The target is a DUF721 domain-containing protein from Chitinophaga, possibly just one domain of it, and the binder is a nanobody.

Target sequence: MGDALRDYLNKSRLKPRLLEVKVQENWEQLMGKTIARYTQSIALIDGKLIITTAVGPLKQELMYSKDKILKLVNEMLEEPAIREVIIK

Starting nanobody: QVQLVESGGGLVQAGGSLRLSCAASGRTSIIPVMGWFRQAPGKEREFVAAIDLSGGSTYYADSVKGRFTISRDNAKNTVYLQMNSLKPEDTAVYYCAAILWKFGTPSNPEDYDYWGQGTQVTVSS

Predicted complex (target, then binder):
């Protein structure tokens, strides 16, 4: 194992990726089968949760619900990791 | 997680009435639609009624219009199905179901995210 400083730095660089995977793995449980089925991708970049879908009506529903999505995801992560939700 | 529990089923004479209840628990603040479906022996599950919890719009299968009424009590996270003028063909297991986010068609069972265990309704002639 590295020293405590090296471990801290490694965790800091890996933490956003680990949080991203946790959101991806829990997406269906958070949003249900229908939304999960039509979600193309989920990414977490610089505190931004980026949700991609090709389905217009779903984009509209997600856009209307950004604040609720942000709250649910941060509750699941047990920290305020997400500052913004972006629908593409 | 959402759990749905139906109650109010039973045996009733043709022409009679029953009131079904479906209580939702868990993460209920994000449920925009709740509905009822039924399945008779040897038949596919069919749509009965649904209610949009945010806007109050109601939807009914043609076979129950004028006889069944869906309503809600948002304070109790419960929907009701008032079934009047019951016929033997209404005999079925009745299932409560929920859509977590407003997306999809209330009459399409594939768009529902959660389902209850069902309650038996039997209408004798």
């Amino acid at each position: 194992m590295g020293d405590a400083l090296r471990d801290y730095l490694n965790k800091s660089r890996l933490k956003p990726r680990l949080l991203e995977v946790k959101v991806q793995e829990n997406w269906e449980q958070l949003m249900g089968k229908t939304i999960a089925r039509y979600t193309q991708s989920i990414a977490l970049i610089d505190g931004k949760l980026i949700i991609t879908t090709a389905v217009g009506p779903l984009k509209q529903e997600l856009m209307y619900s950004k604040d609720k999505i942000l709250k649910l995801v941060n509750e699941m992560l047990e920290e305020p990791a997400i500052r913004e939700v972006i629908i593409k | 997680q959402v759990q749905l529990v139906e109650s109010g089923g039973g045996l009733v004479q043709a022409g009679g009435s029953l009131r079904l209840s479906c209580a939702a628990s868990g993460r209920t603040s994000i449920i925009p639609v709740m509905g009822w479906f039924r399945q008779a022996p040897g038949k596919e599950r069919e749509f009965v009624a649904a209610i949009d919890l945010s806007g109050g719009s109601t939807y009914y299968a043609d076979s129950v219009k004028g006889r069944f009424t869906i309503s809600r009590d948002n304070a109790k996270n419960t929907v009701y199905l008032q079934m009047n003028s019951l016929k033997p063909e209404d005999t079925a297991v009745y299932y409560c179901a929920a859509i977590l986010w407003k997306f999809g068609t209330p009459s399409n069972p594939e768009d529902y995210d959660y389902w209850g265990q069902g309650t038996q309704v039997t209408v004798s002639s």

The site is mostly helical. It combines the target's hydrophobic L30, M31, I35, Y38, L58, I69 and L72 with charged residues such as K33, E61, K68, K71 and E75. Numbering runs sequentially along each chain and follows no antibody scheme. All structures and outcomes here are computed predictions, not measurements. Every swap is made in the binder, and each trial builds on and is compared with the reference, the best design so far.

Trial 1 combines R27H, L100G and Y114N. In CDR1, R27 hydrogen-bonds to the backbone of target L30 and lies against target L72. In CDR3, L100 rests on target M31, and Y114 grazes target Q29. The variant is a poorer predicted binder. It has no reliable placement on the target, and the blame cannot be divided among the swaps.

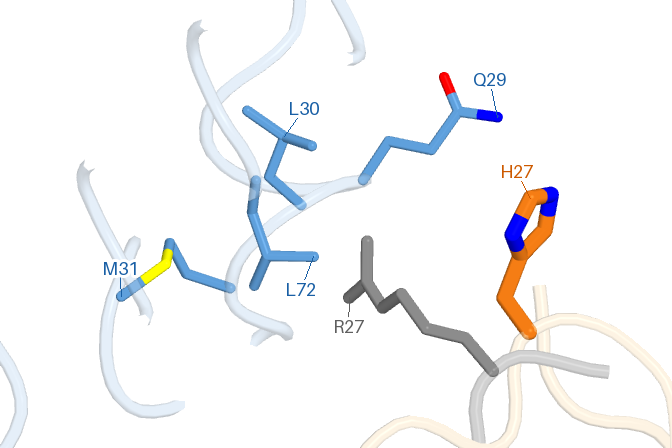
R27H overlaid on the earlier pose near target Q29, L30, M31 and L72, with the old side chain gray, the new one orange and the target blue. The close-ups each come from a single predicted structure, whose polar contacts are dashed; a bond that most other predictions lack is treated as absent in the text.

Trial 2 makes R27F, K102Y and F103E. R27 has the contacts just described, the backbone of K102 bonds to target E61, and F103 sits against target T34, Y38, V55, P57 and L58. Predicted binding is weaker. No dependable pose emerges. A carboxylate on that largely nonpolar patch is a plausible cause, though it is not tested alone.

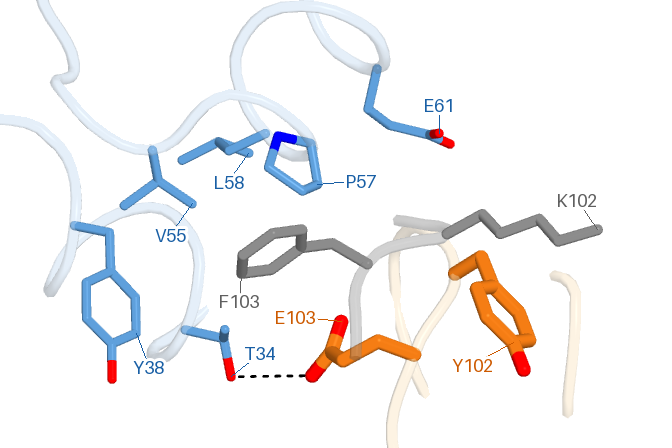
F103E and K102Y with target T34, Y38, V55, P57, L58 and E61.

Trial 3 brings together L100P, F103S and Y112K, all in CDR3. L100 covers target M31, F103 occupies its patch, and Y112 brushes target K33. The set is predicted to be harmful. The pose becomes uncertain, perhaps because serine covers little surface or proline constrains the loop.

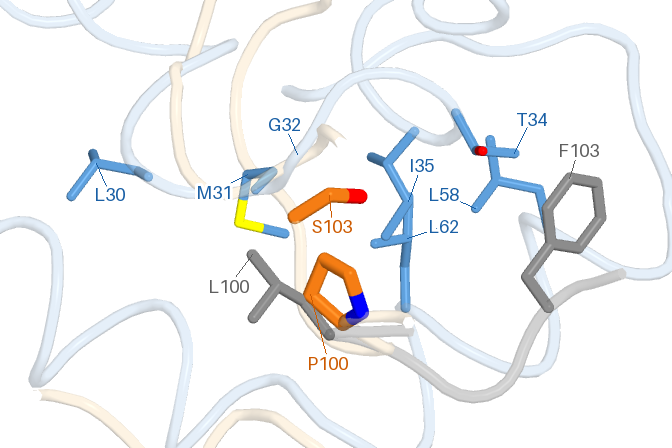
F103S and L100P overlaid on the earlier pose near target M31, T34, I35 and L58.

Trial 4 is R27N alone, replacing the arginine that reaches target L30 and L72. Predicted affinity decreases. The model cannot place this variant with confidence, which suggests that the starting arrangement depends on arginine's reach.

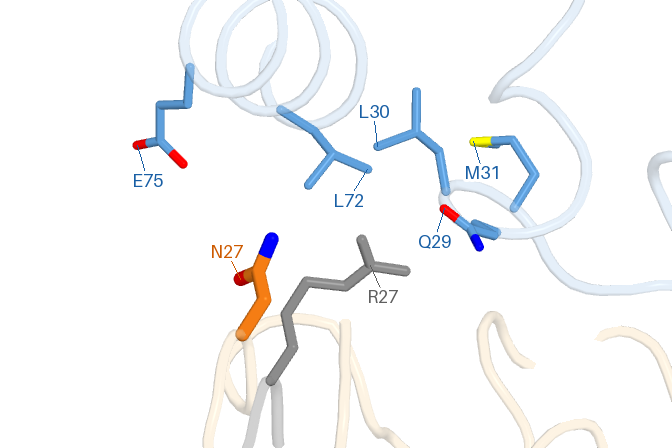
R27N with target Q29, L30, M31, L72 and E75.

Trial 5, P32D, changes a CDR1 proline that has no lasting contact with the target. Predicted binding is about the same, so the swap is not kept. The aspartate does form a salt bridge with target K68, but here its benefit may only offset the cost of taking both charges partly out of water.

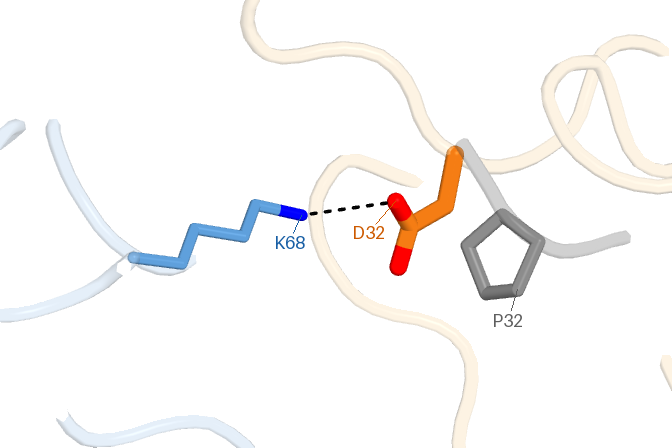
P32D with target K68.

Trial 6 is I30L, at a CDR1 residue that leans on target K68. The result is a poorer predicted binder. Its position on the target is unresolved. Leucine and isoleucine are isomers, so side-chain shape probably matters here.

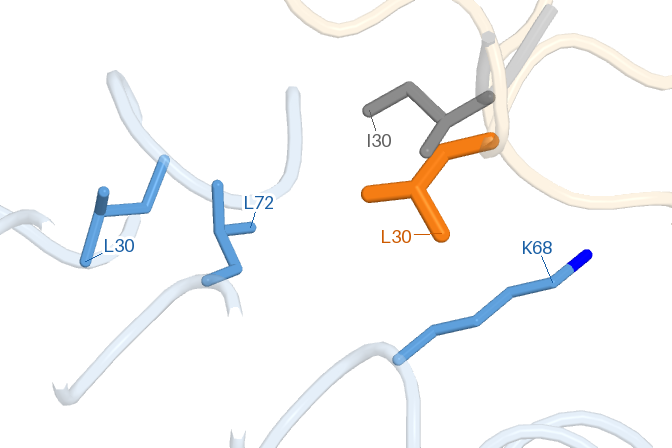
I30L with target L30, K68 and L72.

Trial 7 makes W101I. This CDR3 tryptophan bonds to the backbone of target M31 and nestles among target M31, I35, S65, I69 and L72. Predicted binding weakens. No trustworthy pose remains, likely because a short, branched side chain cannot span the surface that a ring covers.

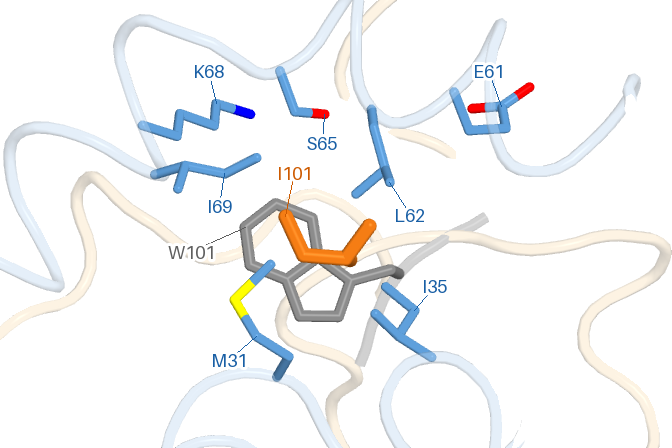
W101I with target M31, I35, S65, K68 and I69.

Trial 8, D52N, alters a CDR2 residue with no regular target contact. The swap is predicted to be harmful. The pose is again uncertain, and the contacts offer no explanation.

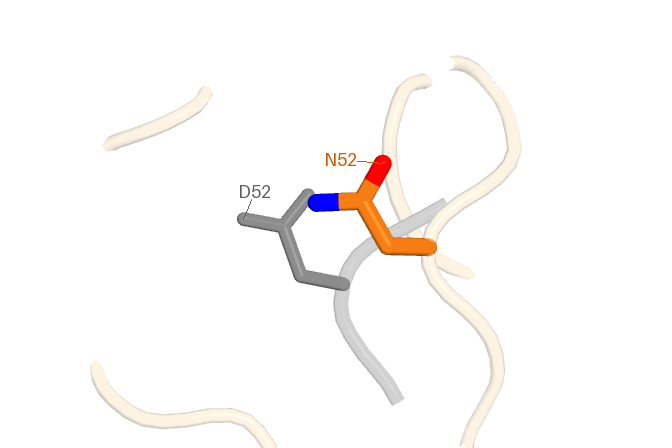
D52N, with no target residue close enough to draw.

Trial 9 is I30P, replacing the isoleucine beside target K68. Predicted affinity falls. The binder finds no convincing placement, possibly because proline restricts the CDR1 backbone.

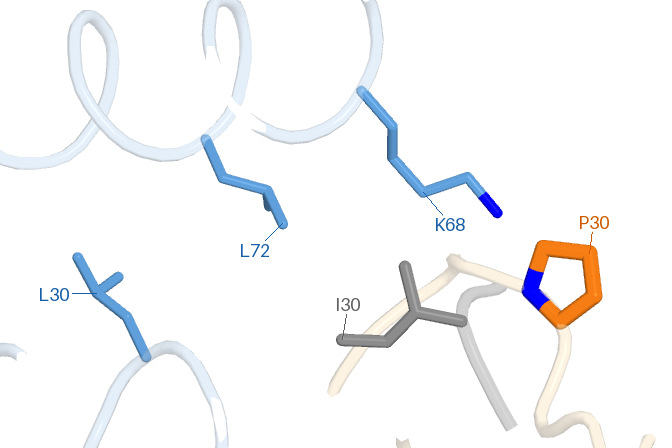
I30P overlaid on the earlier pose near target L30, K68 and L72.

Trial 10 makes D113N in CDR3, where the aspartate lies on target G32 and hydrogen-bonds to the backbones of target K33 and T34. Predicted binding is far stronger, and this design becomes the reference. The whole pose shifts, leaving N113 only lightly touching target Q29 and L30. R27 gains a salt bridge with target E75 while approaching the like charge of target K71, and the backbone of I30 bonds to target K68. Binder Q1 leaves target Q29, and W101 trades its bond to the backbone of target M31 for one to that of target L30. The gain probably comes from the new seating as a whole, since the asparagine itself touches so little.

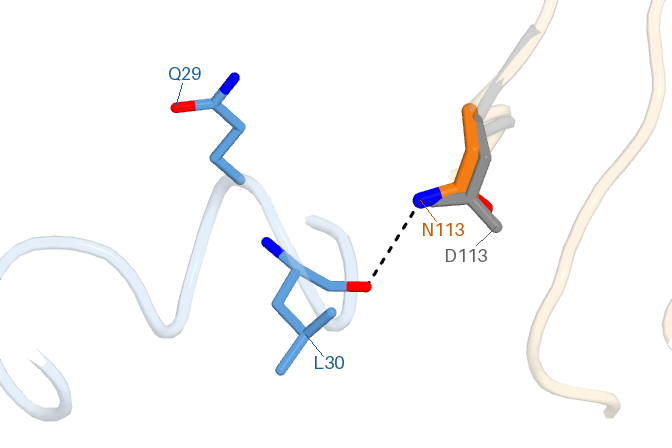
D113N with target Q29 and L30, the old binder overlaid on the new pose.

Trial 11 repeats R27N, now with the arginine near target K71 and paired with target E75. This time the swap is predicted to be harmless, though no better, and the reference stands. N27 just grazes target K71, and the backbone of K102 gains a bond to target E61. Losing an attraction and a repulsion together may roughly cancel. The contrast with trial 4 shows that a swap's effect can depend on the pose.

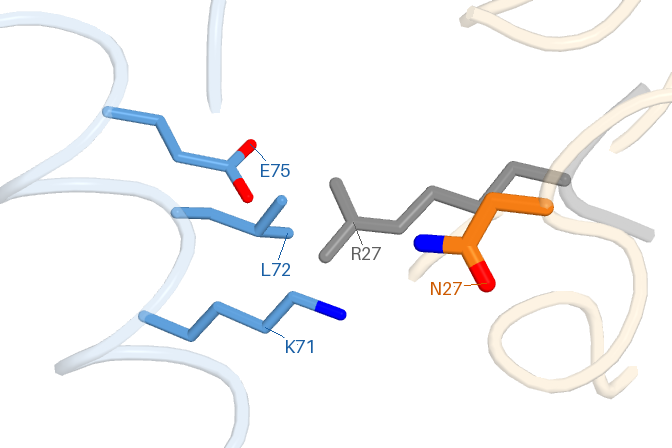
R27N with target K71, L72 and E75.

Trial 12 is G55D, at a CDR2 glycine with no steady hold on the target. Predicted affinity is essentially unchanged, and the swap is set aside. The aspartate also makes no consistent contact, which likely explains the result, although I30 now touches target L72.

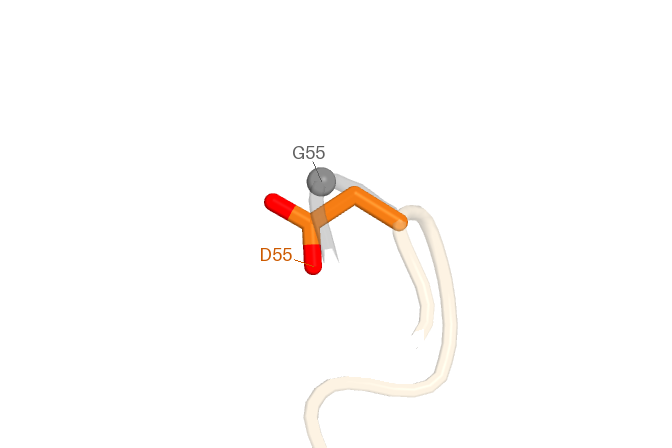
G55D, with no target residue close enough to draw.

Trial 13 tries R27F alone, again replacing the arginine near target K71 and E75. The variant is a much poorer predicted binder. F27 finds no stable contact, and the backbone bond from I30 to target K68 disappears. Since asparagine also gives up the salt bridge without harm in this pose, the likelier problem is a bulky nonpolar ring disturbing CDR1 beside a charged surface.

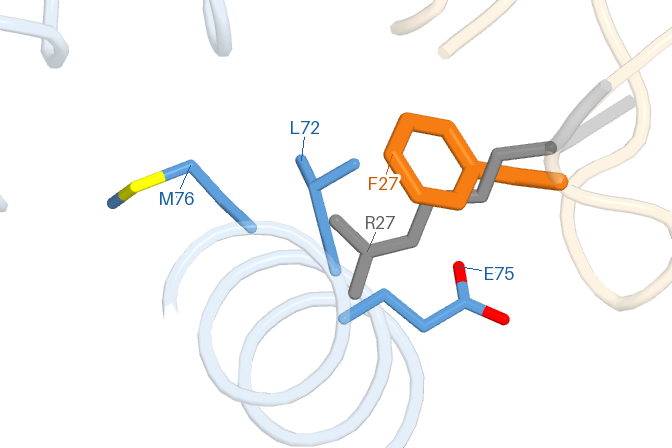
R27F with target L72, E75 and M76, the old binder overlaid on the new pose.

Trial 14 makes W101L. The tryptophan now bonds to the backbone of target L30 and contacts target M31, I35, S65, K68, I69 and L72. Predicted binding is weaker. Leucine keeps target M31, I35 and K68 but loses the rest, and a new bond from N113 to the backbone of target Q29 does not compensate. As with isoleucine, an aliphatic side chain seems to cover too little of this surface.

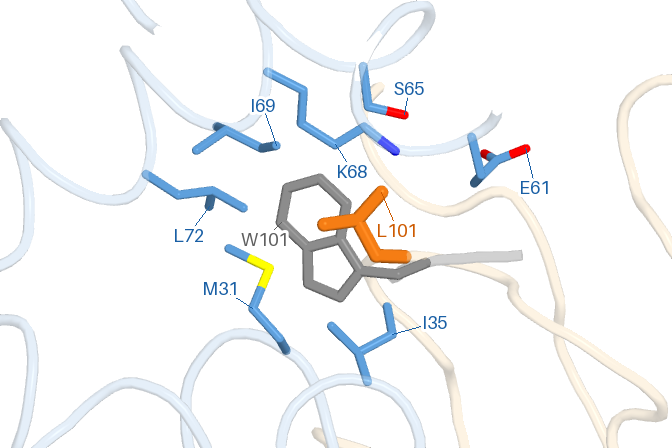
W101L with target M31, I35, S65, K68, I69 and L72.

Trial 15 combines R27N, I30A and W101F. R27 pairs with target E75 near K71, the backbone of I30 bonds to target K68, and W101 fills the hydrophobic patch beside target M31. Predicted affinity increases, and all three swaps enter the reference. N27 skims target K71, while A30 keeps the backbone bond and also rests against target K68. F101 contacts target L30, M31, S65, K68, I69 and L72, and N113 bonds to the backbone of target Q29. No single swap can take the credit, but the result suggests that a ring at 101 can serve without tryptophan's hydrogen bond.

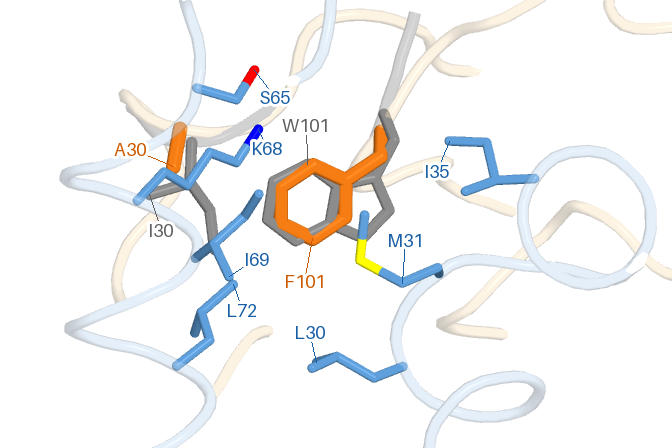
W101F and I30A with target L30, M31, S65, K68, I69 and L72.

Trial 16 returns to P32D, with the proline now lightly touching target K68. The variant is a far better predicted binder and becomes the reference. D32 forms a salt bridge with target K68, while A30 stops packing against that lysine. The same pairing makes no difference in trial 5, so the shifted pose and altered neighbors may give it a better geometry.

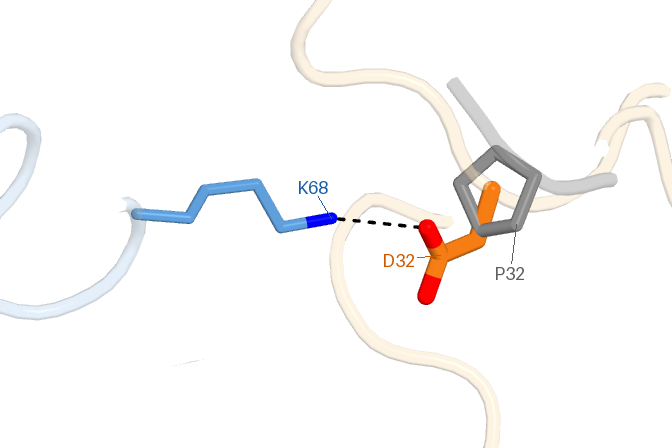
P32D with target K68.

Trial 17 is K102L, at a CDR3 lysine that now has no persistent target contact. The swap is predicted to be neutral and is not retained. Leucine makes no lasting contact either, so this side chain probably contributes little to the interface.

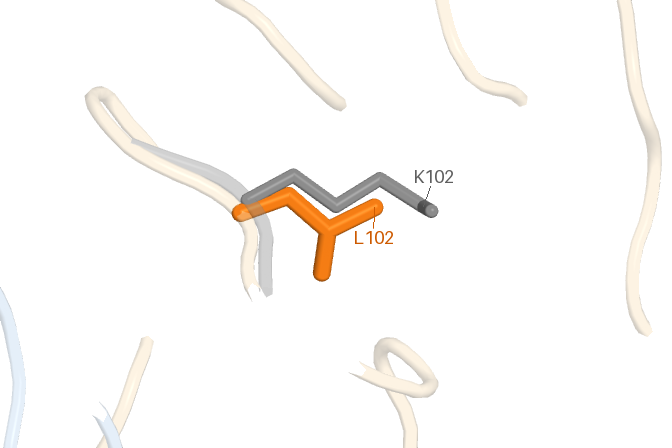
K102L, with no target residue close enough to draw.

Trial 18 makes F103L, where the ring lies against target T34, I35, Y38, P57, L58 and E61. Predicted affinity drops sharply. Leucine retains target T34, I35 and E61 but loses Y38, P57 and L58. Nearby, F101 moves off target L30 and L72 onto I35, and binder E110 switches its salt bridge from target K33 to R37. The ring apparently both fills its patch and helps position the rest of CDR3.

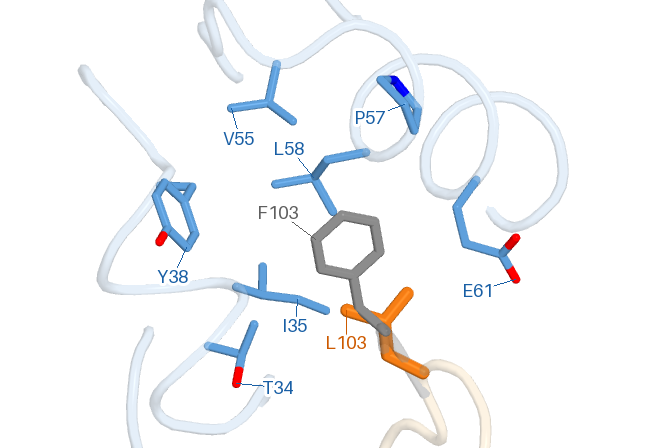
F103L with target T34, I35, Y38, P57, L58 and E61.

Trial 19, F103V, replaces the same ring on the same patch. Predicted binding is much weaker. Valine reaches only target I35, F101 slips from target L30 toward I35, and binder D111 loses its bond to the backbone of target K33. Hydrophobicity alone seems insufficient without the breadth of the ring.

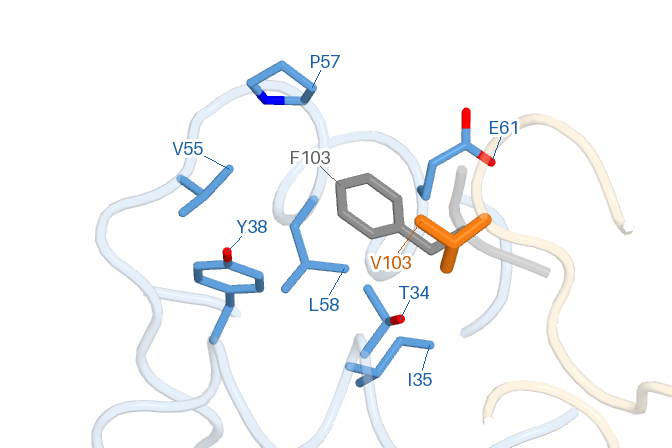
F103V with target T34, I35, Y38, P57, L58 and E61.

The best design overall comes from trial 16 and carries R27N, I30A, P32D, W101F and D113N. It is a far better predicted binder than the start, with a confidently modelled interface.

Final nanobody: QVQLVESGGGLVQAGGSLRLSCAASGNTSAIDVMGWFRQAPGKEREFVAAIDLSGGSTYYADSVKGRFTISRDNAKNTVYLQMNSLKPEDTAVYYCAAILFKFGTPSNPEDYNYWGQGTQVTVSS

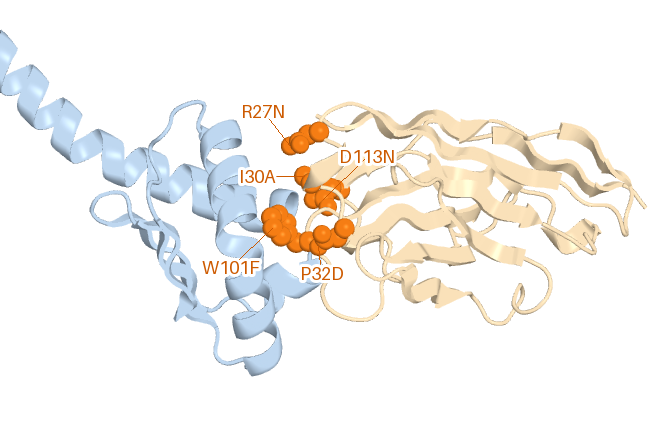
The final complex, with the target pale blue, the binder pale orange and the side chains that differ from the start as orange spheres.

For this target, the predictions favor a pair of aromatic side chains in CDR3: F101 on the patch formed by target L30, M31, I69 and L72, and F103 against target I35, Y38, P57 and L58. Around them they favor polar partners. Target K68 takes a salt bridge from D32 and hydrogen bonds from the backbones of A30 and L100. Binder E110 and D111 hold target K33 and T34, though neither is tested by a swap, and a neutral amide at 113 bonds to the backbones of target Q29 and L30.

In the final pose, the predictions accept a polar side chain at binder position 27 and a small one at 30, while the swaps at 55 and 102 make little difference. They argue against smaller aliphatic residues at 101 or 103, phenylalanine at 27 and aspartate at 113. Leucine or proline at 30 and asparagine at 52 are also disfavored, although these are tried only in the starting design.